# Reshaping an antibody interface with ribonuclease H

The starting design is an antibody Fv that sits across the β-sheet of ribonuclease H and an adjoining loop.

Target sequence: MKHVDIFTDGACSGNPGPGGWGAVLRYGETEKELSGGEADTTNNRMELLAAISALNALKSPCEVDLYTDSAYVKDGITKWIFGWKKKGWKTADNKPVKNVELWQALEAAQERHKVTLHWVKGHAGHPENERADELARKGMEPFKRR

Starting heavy chain (HC) and light chain (LC): VH: EVQLVESGGGLVKPGGSLKLSCTASGFTFDKYIMSWVRQTPEKRLEWVAFILPRSGIAYYPDTVKGRFTISRDNAENTLYLQMSSLKSEDTAIYYCARDPDNTMDYWGLGTTLTVSS VL: DIQMTQSPSSLSASLGGRVTITCKASQDVEKLVAWYQHKPGKGPRLLIHYANTLQPGIPSRFSGSGSGRDYSFSISNLEPEDVATYYCLQGSKSSSFGAGTKLELK

Structure prediction before any mutation:
């Protein structure tokens, strides 16, 4: 099983507003860059989409170290998702979970892989996270000031 | 139980080299970012390096970049710090730490490096 | 680089009392602040992470709070075992520690 490092970031101008996402996939000396965007979205949605898109870009089952600076993604995967599934995707106060479709997509995207998530906030010593941030901003540009 | 045991400290002259080791047990070593942190004689704590779990990509502050190399052997559950071109300012107690989620949650007891003429 | 300004540098308090230590970051660290207890001959012990989350096994008389640039750490019902040096850490950018606070009992 191949090992891949994935570095993700999301960006949004306004919340909601135009948004972008970026990812850097790295295995050995090989890198792949991904990006995209949406016109009317949120930062949390872009953070999820970055992870989903990167995992779905893998052609075969991999061992993945996934790096995100999003507490939302980290807390969802490591804490909240277990309770959500038990309650039929409802919060503790019985309201619909926000971004359910993206959470379900993320769960499906990681099903083929052995994913370990690492929460690494805005780290200046992480060049790959800085590149993922640049890709997110690039992905957002087509949706700004139309 | 998480345990981290540092070793390899000692007395070194300026310009010398020394390699520290940290043996880990009680957790799945290759799932964790690992860090070195040092405590100076002035009781200041300073981050020295960290290393990604499996790719081994390493990060350093400017104060040690080019002189120190962090590495890991996941088969032996061991973290290393190779130090060269040592200066008196490198005198410290060196701690190995497990570093999940930007939080160093378990630390060893430390090993002492003294750089002195 | 983010500076963590920790106050006070030392303090003395009575058994059973309450103390508060503060750290001010030079910029927003988004609650990525941890608090450590350090005793001579031992490694630092993590007490609080993410500003206010208590580590498993740490007594509830330890607490943390704050956001943005301003963070506080408190110990209530002081016990003899609380004599130590306490450090804040920001993990937002290149990890940096406060200078430490030495706690003594009267």
């Amino acid at each position: 099983m191949k090992h891949v490092d994935i570095f993700t970031d999301g960006a949004c101008s306004g919340n909601p507003g135009p948004g972008g996402w970026g990812a850097v996939l790295r295995y050995g000396e090989t890198e792949k860059e991904l990006s995209g965007g949406e016109a009317d979205t949120t930062n949390n949605r872009m953070e999820l989409l970055a992870a989903i898109s990167a995992l779905n870009a893998l052609k075969s089952p991999c061992e993945v170290d996934l790096y995100t600076d999003s507490a939302y993604v980290k807390d969802g995967i490591t804490k909240w998702i277990f309770g959500w599934k038990k309650k039929g995707w409802k919060t503790a106060d019985n309201k619909p979970v926000k971004n359910v479709e993206l959470w379900q997509a993320l769960e499906a995207a990681q099903e083929r892989h052995k994913v370990t998530l690492h929460w690494v906030k805005g780290h200046a010593g992480h060049p790959e996270n800085e590149r993922a941030d640049e890709l997110a901003r690039k992905g957002m540009e087509p949706f700004k000031r139309r | 139980e998480v345990q981290l045991v540092e070793s390899g400290g000692g007395l070194v002259k300026p310009g010398g080299s020394l390699k520290l080791s940290c043996t880990a047990s009680g957790f799945t070593f290759d799932k964790y970012i690992m860090s070195w942190v040092r405590q100076t004689p002035e009781k200041r704590l300073e981050w020295v390096a960290f290393i990604l779990p499996r790719s081994g990509i390493a990060y350093y502050p400017d104060t040690v970049k080019g002189r120190f190399t962090i590495s890991r052997d996941n088969a032996e559950n061991t973290l290393y710090l190779q130090m060269s071109s040592l200066k008196s300012e490198d005198t410290a107690i060196y701690y190995c730490a497990r570093d999940p989620d930007n939080t160093m949650d378990y630390w060893g007891l430390g090993t002492t490096l003294t750089v002195s003429s | 680089d983010i500076q963590m300004t920790q106050s006070p540098s030392s303090l003395s308090a009575s058994l059973g009392g309450r103390v508060t230590i503060t750290c001010k970051a030079s910029q927003d660290v988004e609650k990525l602040v941890a608090w450590y207890q350090h005793k001579p001959g031992k490694g630092p012990r993590l007490l609080i992470h993410y500003a206010n989350t208590l580590q498993p096994g740490i007594p509830s008389r330890f607490s943390g709070s704050g956001s943005g640039r301003d963070y506080s750490f408190s110990i209530s019902n002081l016990e003899p075992e609380d004599v130590a040096t306490y450090y804040c850490l920001q993990g937002s950018k290149s990890s940096s520690f406060g200078a430490g606070t030495k706690l003594e009992l009267k």

Numbering is sequential along each chain. Antibody residues carry HC or LC, and unlabelled residues belong to the target. CDR-H2 lies over the sheet, reaching Asp5, Arg26, Glu63, Asp65 and Tyr67, while CDR-H3 and the LC gather around Trp119 and Lys121.

The structures are computer-generated, and every binding effect is predicted from them rather than measured. Each step is compared with the parent sequence, the best design up to that point.

## Step 1: HC 54 and LC 32

Problem: What do the aromatic replacements HC R54Y and LC L32F do?

Solution: They are predicted to destabilize the complex strongly, and no reliable pose emerges. Tyrosine cannot reproduce the salt bridges from HC Arg54 to Glu63 and Asp65. Phenylalanine may also crowd Trp119 and Lys121, where LC Leu32 rests.

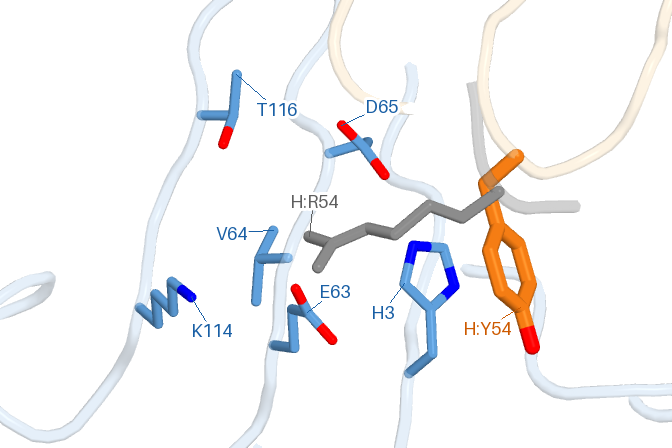
HC R54Y near Glu63 and Asp65, with the old side chain gray, the new one orange and target residues blue, as in all close-ups. Throughout, dashed lines are the polar contacts of just the one model drawn; the description keeps to bonds found in a majority of the models.

## Step 2: HC 52 and HC 101

Problem: How does HC L52F fare together with HC D101K?

Solution: Severe destabilization is predicted, with the binding mode unresolved. HC Asp101 forms a salt bridge with Lys74, which a lysine would probably repel. A rigid ring may also fit poorly where HC Leu52 meets Phe7 and Tyr67.

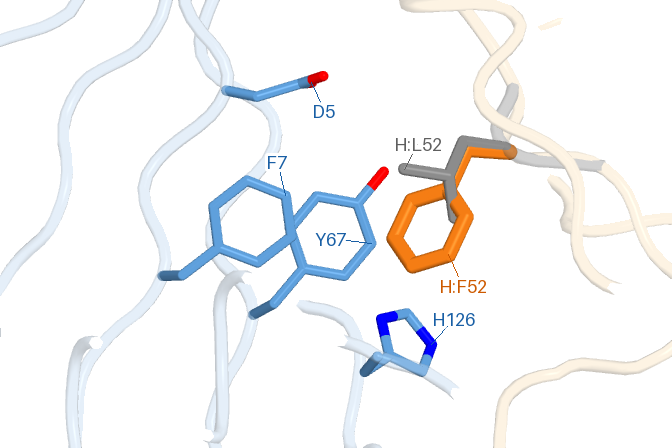
HC L52F near Phe7 and Tyr67, overlaid on the parent's pose.

## Step 3: HC 54, HC 101 and LC 30

Problem: What follows from HC R54N, HC D101F and LC E30Y?

Solution: The trio is predicted to destabilize the complex greatly and yields no trustworthy pose. Neutral side chains cannot keep the salt bridges from HC Arg54 to Glu63 and Asp65, HC Asp101 to Lys74, or LC Glu30 to Lys121. Removing them together may cost too much.

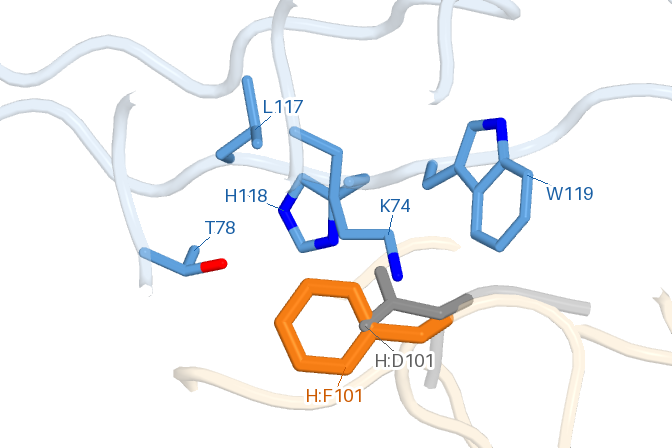
HC D101F near Lys74 and Trp119.

## Step 4: HC 59 and LC 30

Problem: What happens with HC Y59W and LC E30N?

Solution: Predicted stability falls sharply, and the antibody's placement is uncertain. HC Tyr59 lies along Gly125 to Pro127 and hydrogen-bonds to His126 and Glu128, a fit that bulkier tryptophan may not match. LC Asn30 also lacks the charge that attracts Lys121.

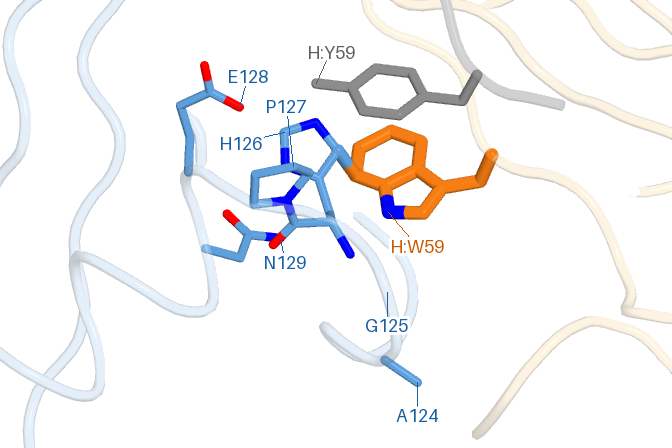
HC Y59W beside His126, Pro127 and Glu128.

## Step 5: HC 57, HC 101 and LC 91

Problem: What is the effect of HC I57F, HC D101N and LC G91D?

Solution: This combination is predicted to stabilize the complex and becomes the parent sequence. HC Phe57 rests against Arg26 as isoleucine did, but its ring could add a cation–π attraction. HC Asn101 gives up the Lys74 salt bridge while still touching Trp119 and hydrogen-bonding to its backbone. LC Asp91 only grazes Lys121 and Ala124.

Nearby, HC Asn102 gains contact with Lys121, and HC Tyr59 settles against Glu128 but loses its His126 hydrogen bond. No single replacement can be credited.

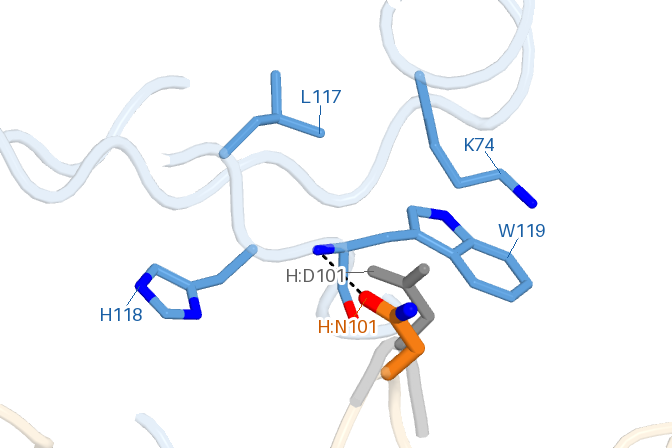
HC D101N near Lys74 and Trp119.

## Step 6: HC 56 and LC 92

Problem: How does the complex respond to HC G56S and LC S92Y?

Solution: It is predicted to be much less stable, with no dependable pose. HC Gly56 has no steady target contact, and LC Ser92 only brushes Lys121 and Ala124, so lost contacts explain little. Glycine may permit a turn in CDR-H2, or tyrosine may lack room.

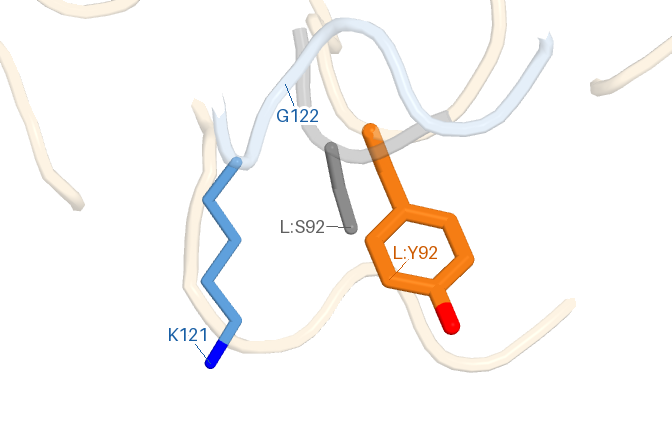
LC S92Y near Lys121 and Gly122.

## Step 7: HC 101 and LC 94

Problem: What comes of pairing HC N101D with LC S94P?

Solution: The pair is predicted to stabilize the complex, and both are carried forward. HC Asp101 keeps the Trp119 contacts without recovering the Lys74 salt bridge. LC Pro94 nestles against His123 and makes a backbone hydrogen bond to it, where serine hardly reached.

LC Ile2 now touches His123, LC Ser92 meets Lys121, and the LC Lys93 backbone hydrogen-bonds to that of Lys121. Proline may hold CDR-L3 in a shape suited to this loop, though it is not tested alone.

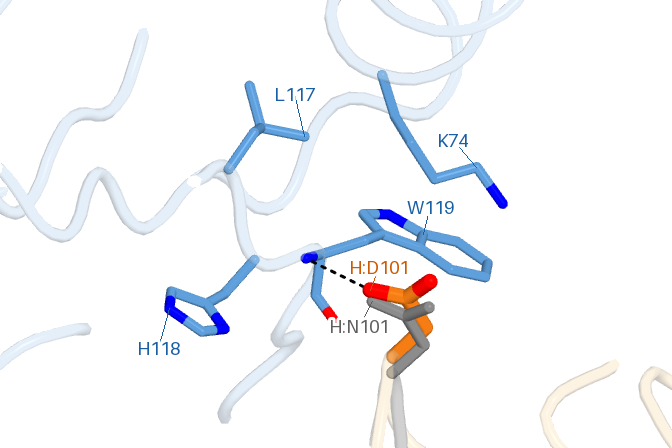
HC N101D near Lys74 and Trp119.

## Step 8: HC 33, HC 52 and HC 55

Problem: What do HC I33L, HC L52P and HC S55D do together?

Solution: A large destabilization is predicted, without a credible pose. HC Ser55 hydrogen-bonds to Asp5, which another aspartate would likely repel. Proline could distort CDR-H2 where HC Leu52 touches Tyr67. HC Ile33 only skims Tyr67 and Val120, so its role is unclear.

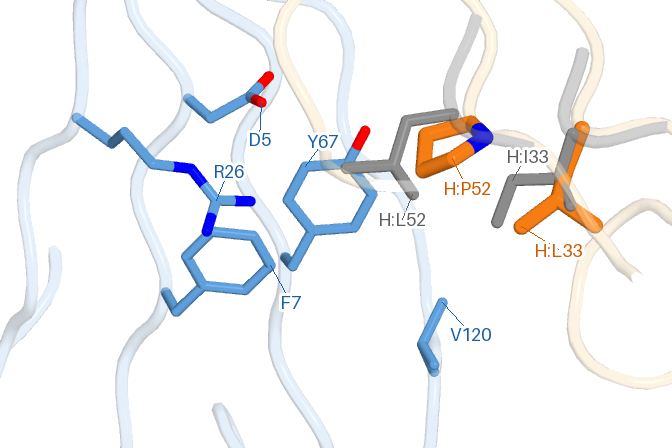
HC L52P and HC I33L near Tyr67 and Val120, overlaid on the parent's pose.

## Step 9: HC 57 and LC 93

Problem: How do HC F57E and LC K93H affect the complex?

Solution: They are predicted to destabilize it heavily, leaving the pose in doubt. Glutamate could in principle pair with Arg26, but it sacrifices the ring resting there. LC Lys93 touches His126 and makes backbone hydrogen bonds with Lys121 and His123, which histidine might disturb indirectly.

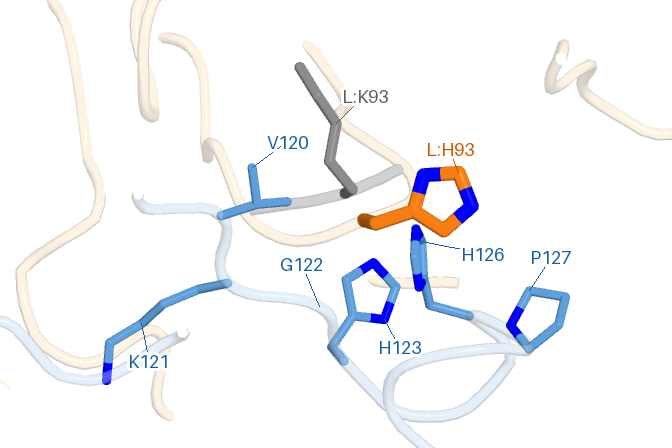
LC K93H beside Lys121, His123 and His126, overlaid on the parent's pose.

## Step 10: HC 54 and LC 50

Problem: What results from HC R54S with LC Y50R?

Solution: The modelled complex is far less stable, and its arrangement is unreliable. Serine cannot keep the salt bridges from HC Arg54 to Glu63 and Asp65. Meanwhile, a flexible, charged side chain replaces the LC Tyr50 ring against Trp119. Either change could be responsible.

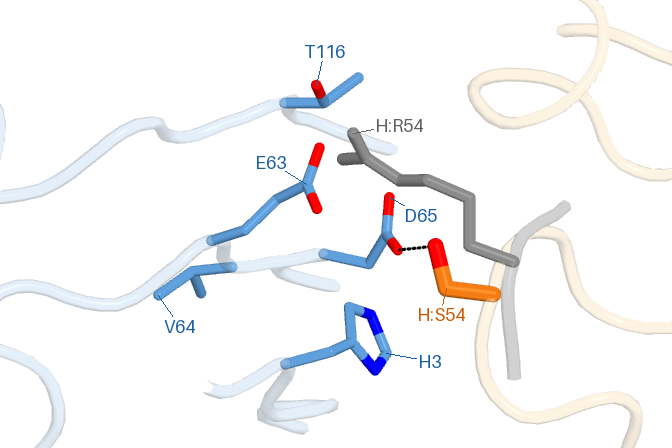
HC R54S near His3, Glu63 and Asp65.

## Step 11: HC 55 and LC 90

Problem: Where do HC S55G and LC Q90I lead?

Solution: They are predicted to destabilize the complex substantially, and no convincing pose is found. Glycine removes the HC Ser55 hydroxyl that can bond to Asp5. LC Gln90 has only glancing contact with His123, so any effect there may come through loop shape.

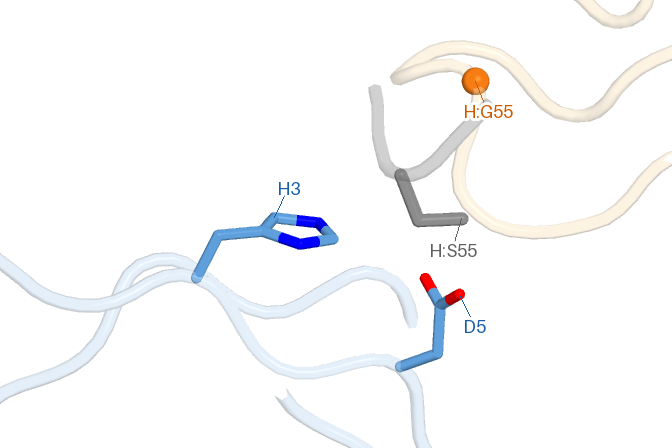
HC S55G near His3 and Asp5, overlaid on the parent's pose.

## Step 12: HC 101 and LC 91

Problem: What changes with HC D101N and LC D91G?

Solution: Stabilization is predicted, making this the parent sequence. HC Asn101 stays against Trp119 but loses the hydrogen bond to its backbone, while HC Pro53 gains contact with His118. Neither residue at LC 91 steadily touches the target.

These contacts do not clearly explain the gain. Both replacements remove a negative charge with no salt-bridge partner on the target, which may lower the cost of shedding water.

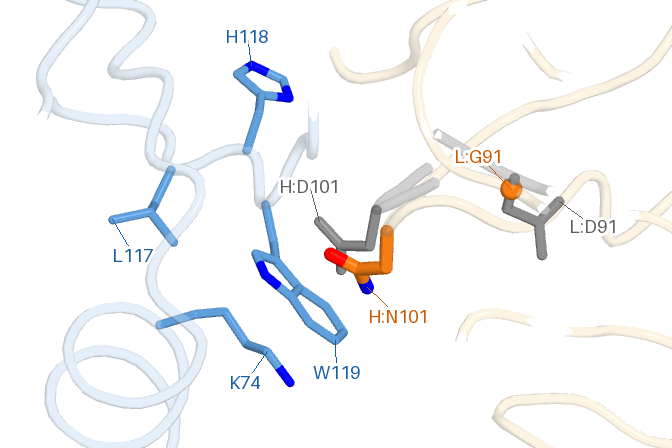
HC D101N and LC D91G, with Lys74, His118 and Trp119.

## Step 13: HC 55 and HC 57

Problem: What do the smaller side chains of HC S55A and HC F57T bring?

Solution: They are predicted to destabilize the complex markedly. HC Ala55 loses the Asp5 hydrogen bond, and HC Thr57 trades ring contact with Arg26 for a hydrogen bond. New contacts from HC Leu52 to Phe7 and HC Tyr59 to His126 apparently cannot compensate.

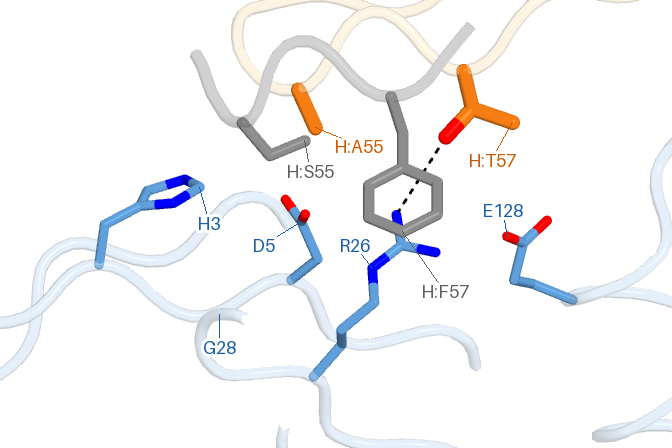
HC F57T and HC S55A near Asp5 and Arg26.

## Step 14: HC 52 and LC 92

Problem: How does HC L52I combine with LC S92R?

Solution: The prediction is a far less stable complex. HC Ile52 still touches Tyr67. LC Ser92, however, fits against Lys121 and hydrogen-bonds to His123, whereas arginine only grazes Lys121 and Gly122.

HC Asn102 and LC Lys93 lose their hydrogen bonds to the backbones of Trp119 and Lys121, respectively, and LC Ile2 leaves His123. This suggests that the long side chain unsettles the fit around the loop.

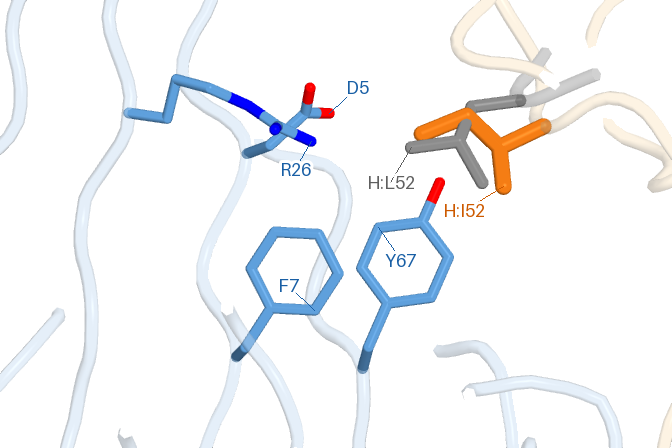
HC L52I near Phe7 and Tyr67.

## Step 15: HC 57 and LC 92

Problem: What is the outcome of HC F57R with LC S92Y?

Solution: Together they are predicted to destabilize the complex severely. HC Arg57 still touches Arg26 but brings like charges together. LC Tyr92 exchanges serine's Lys121 and His123 contacts for a backbone hydrogen bond with Ala124.

HC Tyr59 shifts from Glu128 toward Pro127, LC Ile2 leaves His123, and HC Asn102 loses its Trp119 hydrogen bond. Repulsion and crowding may both contribute.

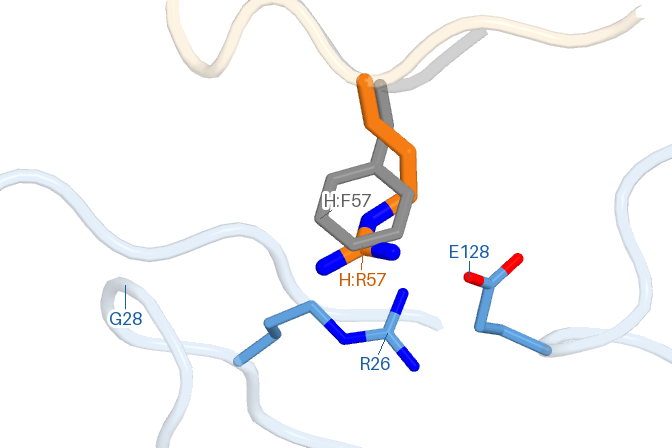
HC F57R near Arg26 and Glu128.

## Step 16: HC 50, HC 57 and LC 50

Problem: What about the aromatic exchanges HC F50W, HC F57Y and LC Y50F?

Solution: These are predicted to destabilize the complex greatly. HC Tyr57 and LC Phe50 keep their contacts with Arg26 and Trp119, respectively, while HC Trp50 loses a faint touch on His126. Elsewhere, the hydrogen bond from HC Asn102 to Trp119 disappears and LC Ser92 leaves Lys121. The contacts do not reveal which replacement is responsible.

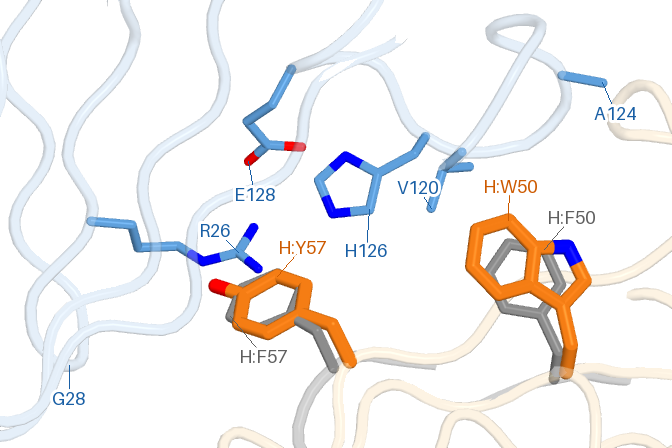
HC F57Y and HC F50W near Arg26 and His126.

## Step 17: HC 54 and HC 57

Problem: What does HC R54S do alongside HC F57H?

Solution: Predicted stability is essentially unchanged, and the parent sequence stays. HC Ser54 loses the salt bridges but still touches His3 and hydrogen-bonds to Asp65. HC His57 keeps a ring against Arg26 and adds a hydrogen bond to it, while LC Ser92 loses its bond to His123.

Arginine at HC 54 thus appears replaceable in this setting. That casts suspicion on LC Y50R in step 10, although the backgrounds differ.

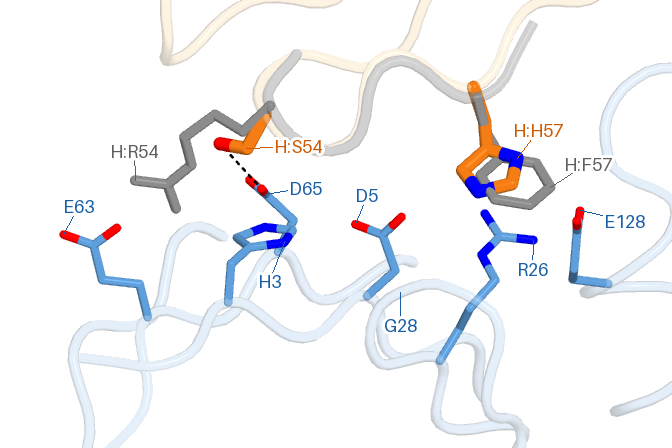
HC R54S and HC F57H near Arg26, Glu63 and Asp65.

## The resulting design

The best design comes from step 12 and differs from the start by HC I57F, HC D101N and LC S94P. It is predicted to form a much more stable complex, with a confidently modelled interface.

Final sequence: VH: EVQLVESGGGLVKPGGSLKLSCTASGFTFDKYIMSWVRQTPEKRLEWVAFILPRSGFAYYPDTVKGRFTISRDNAENTLYLQMSSLKSEDTAIYYCARDPNNTMDYWGLGTTLTVSS VL: DIQMTQSPSSLSASLGGRVTITCKASQDVEKLVAWYQHKPGKGPRLLIHYANTLQPGIPSRFSGSGSGRDYSFSISNLEPEDVATYYCLQGSKPSSFGAGTKLELK

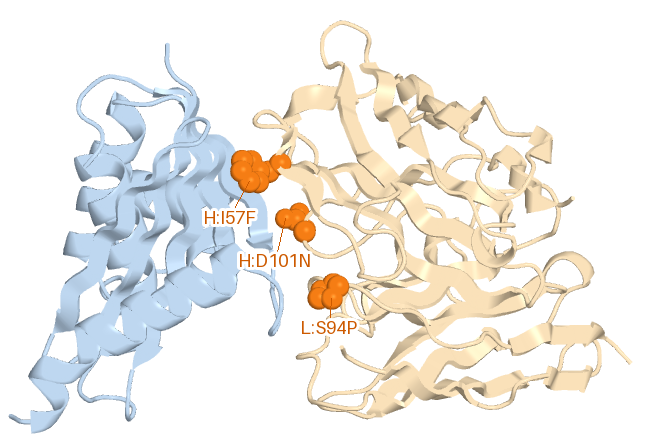
The final complex, with the target pale blue, the antibody pale orange and side chains that differ from the start as orange spheres.

## What this target wants

Because every step combines replacements, preferences at single positions are inferences.

On the sheet, the predictions favor leucine at HC 52 against Tyr67, a small hydrogen-bond donor at HC 55 for Asp5, and an aromatic ring at HC 57 against Arg26. HC 54 suits a partner for Asp65, either arginine or, alongside HC His57, serine. HC Tyr59 supplies a hydrogen bond to neighboring Glu128.

Around Trp119, they favor LC Leu32 and LC Tyr50 for close contact, with small polar residues at HC 101 and HC 102. The hydrogen bond from HC Asn102 to the Trp119 backbone is lost in several much poorer designs. Along the loop, the favored arrangement has LC Glu30 pairing with Lys121, a compact LC Ser92, backbone hydrogen bonds from LC Lys93, and proline at LC 94.

The predictions argue against bulk at LC 92, either charge at HC 57, losing serine at HC 55, and removing several salt bridges at once.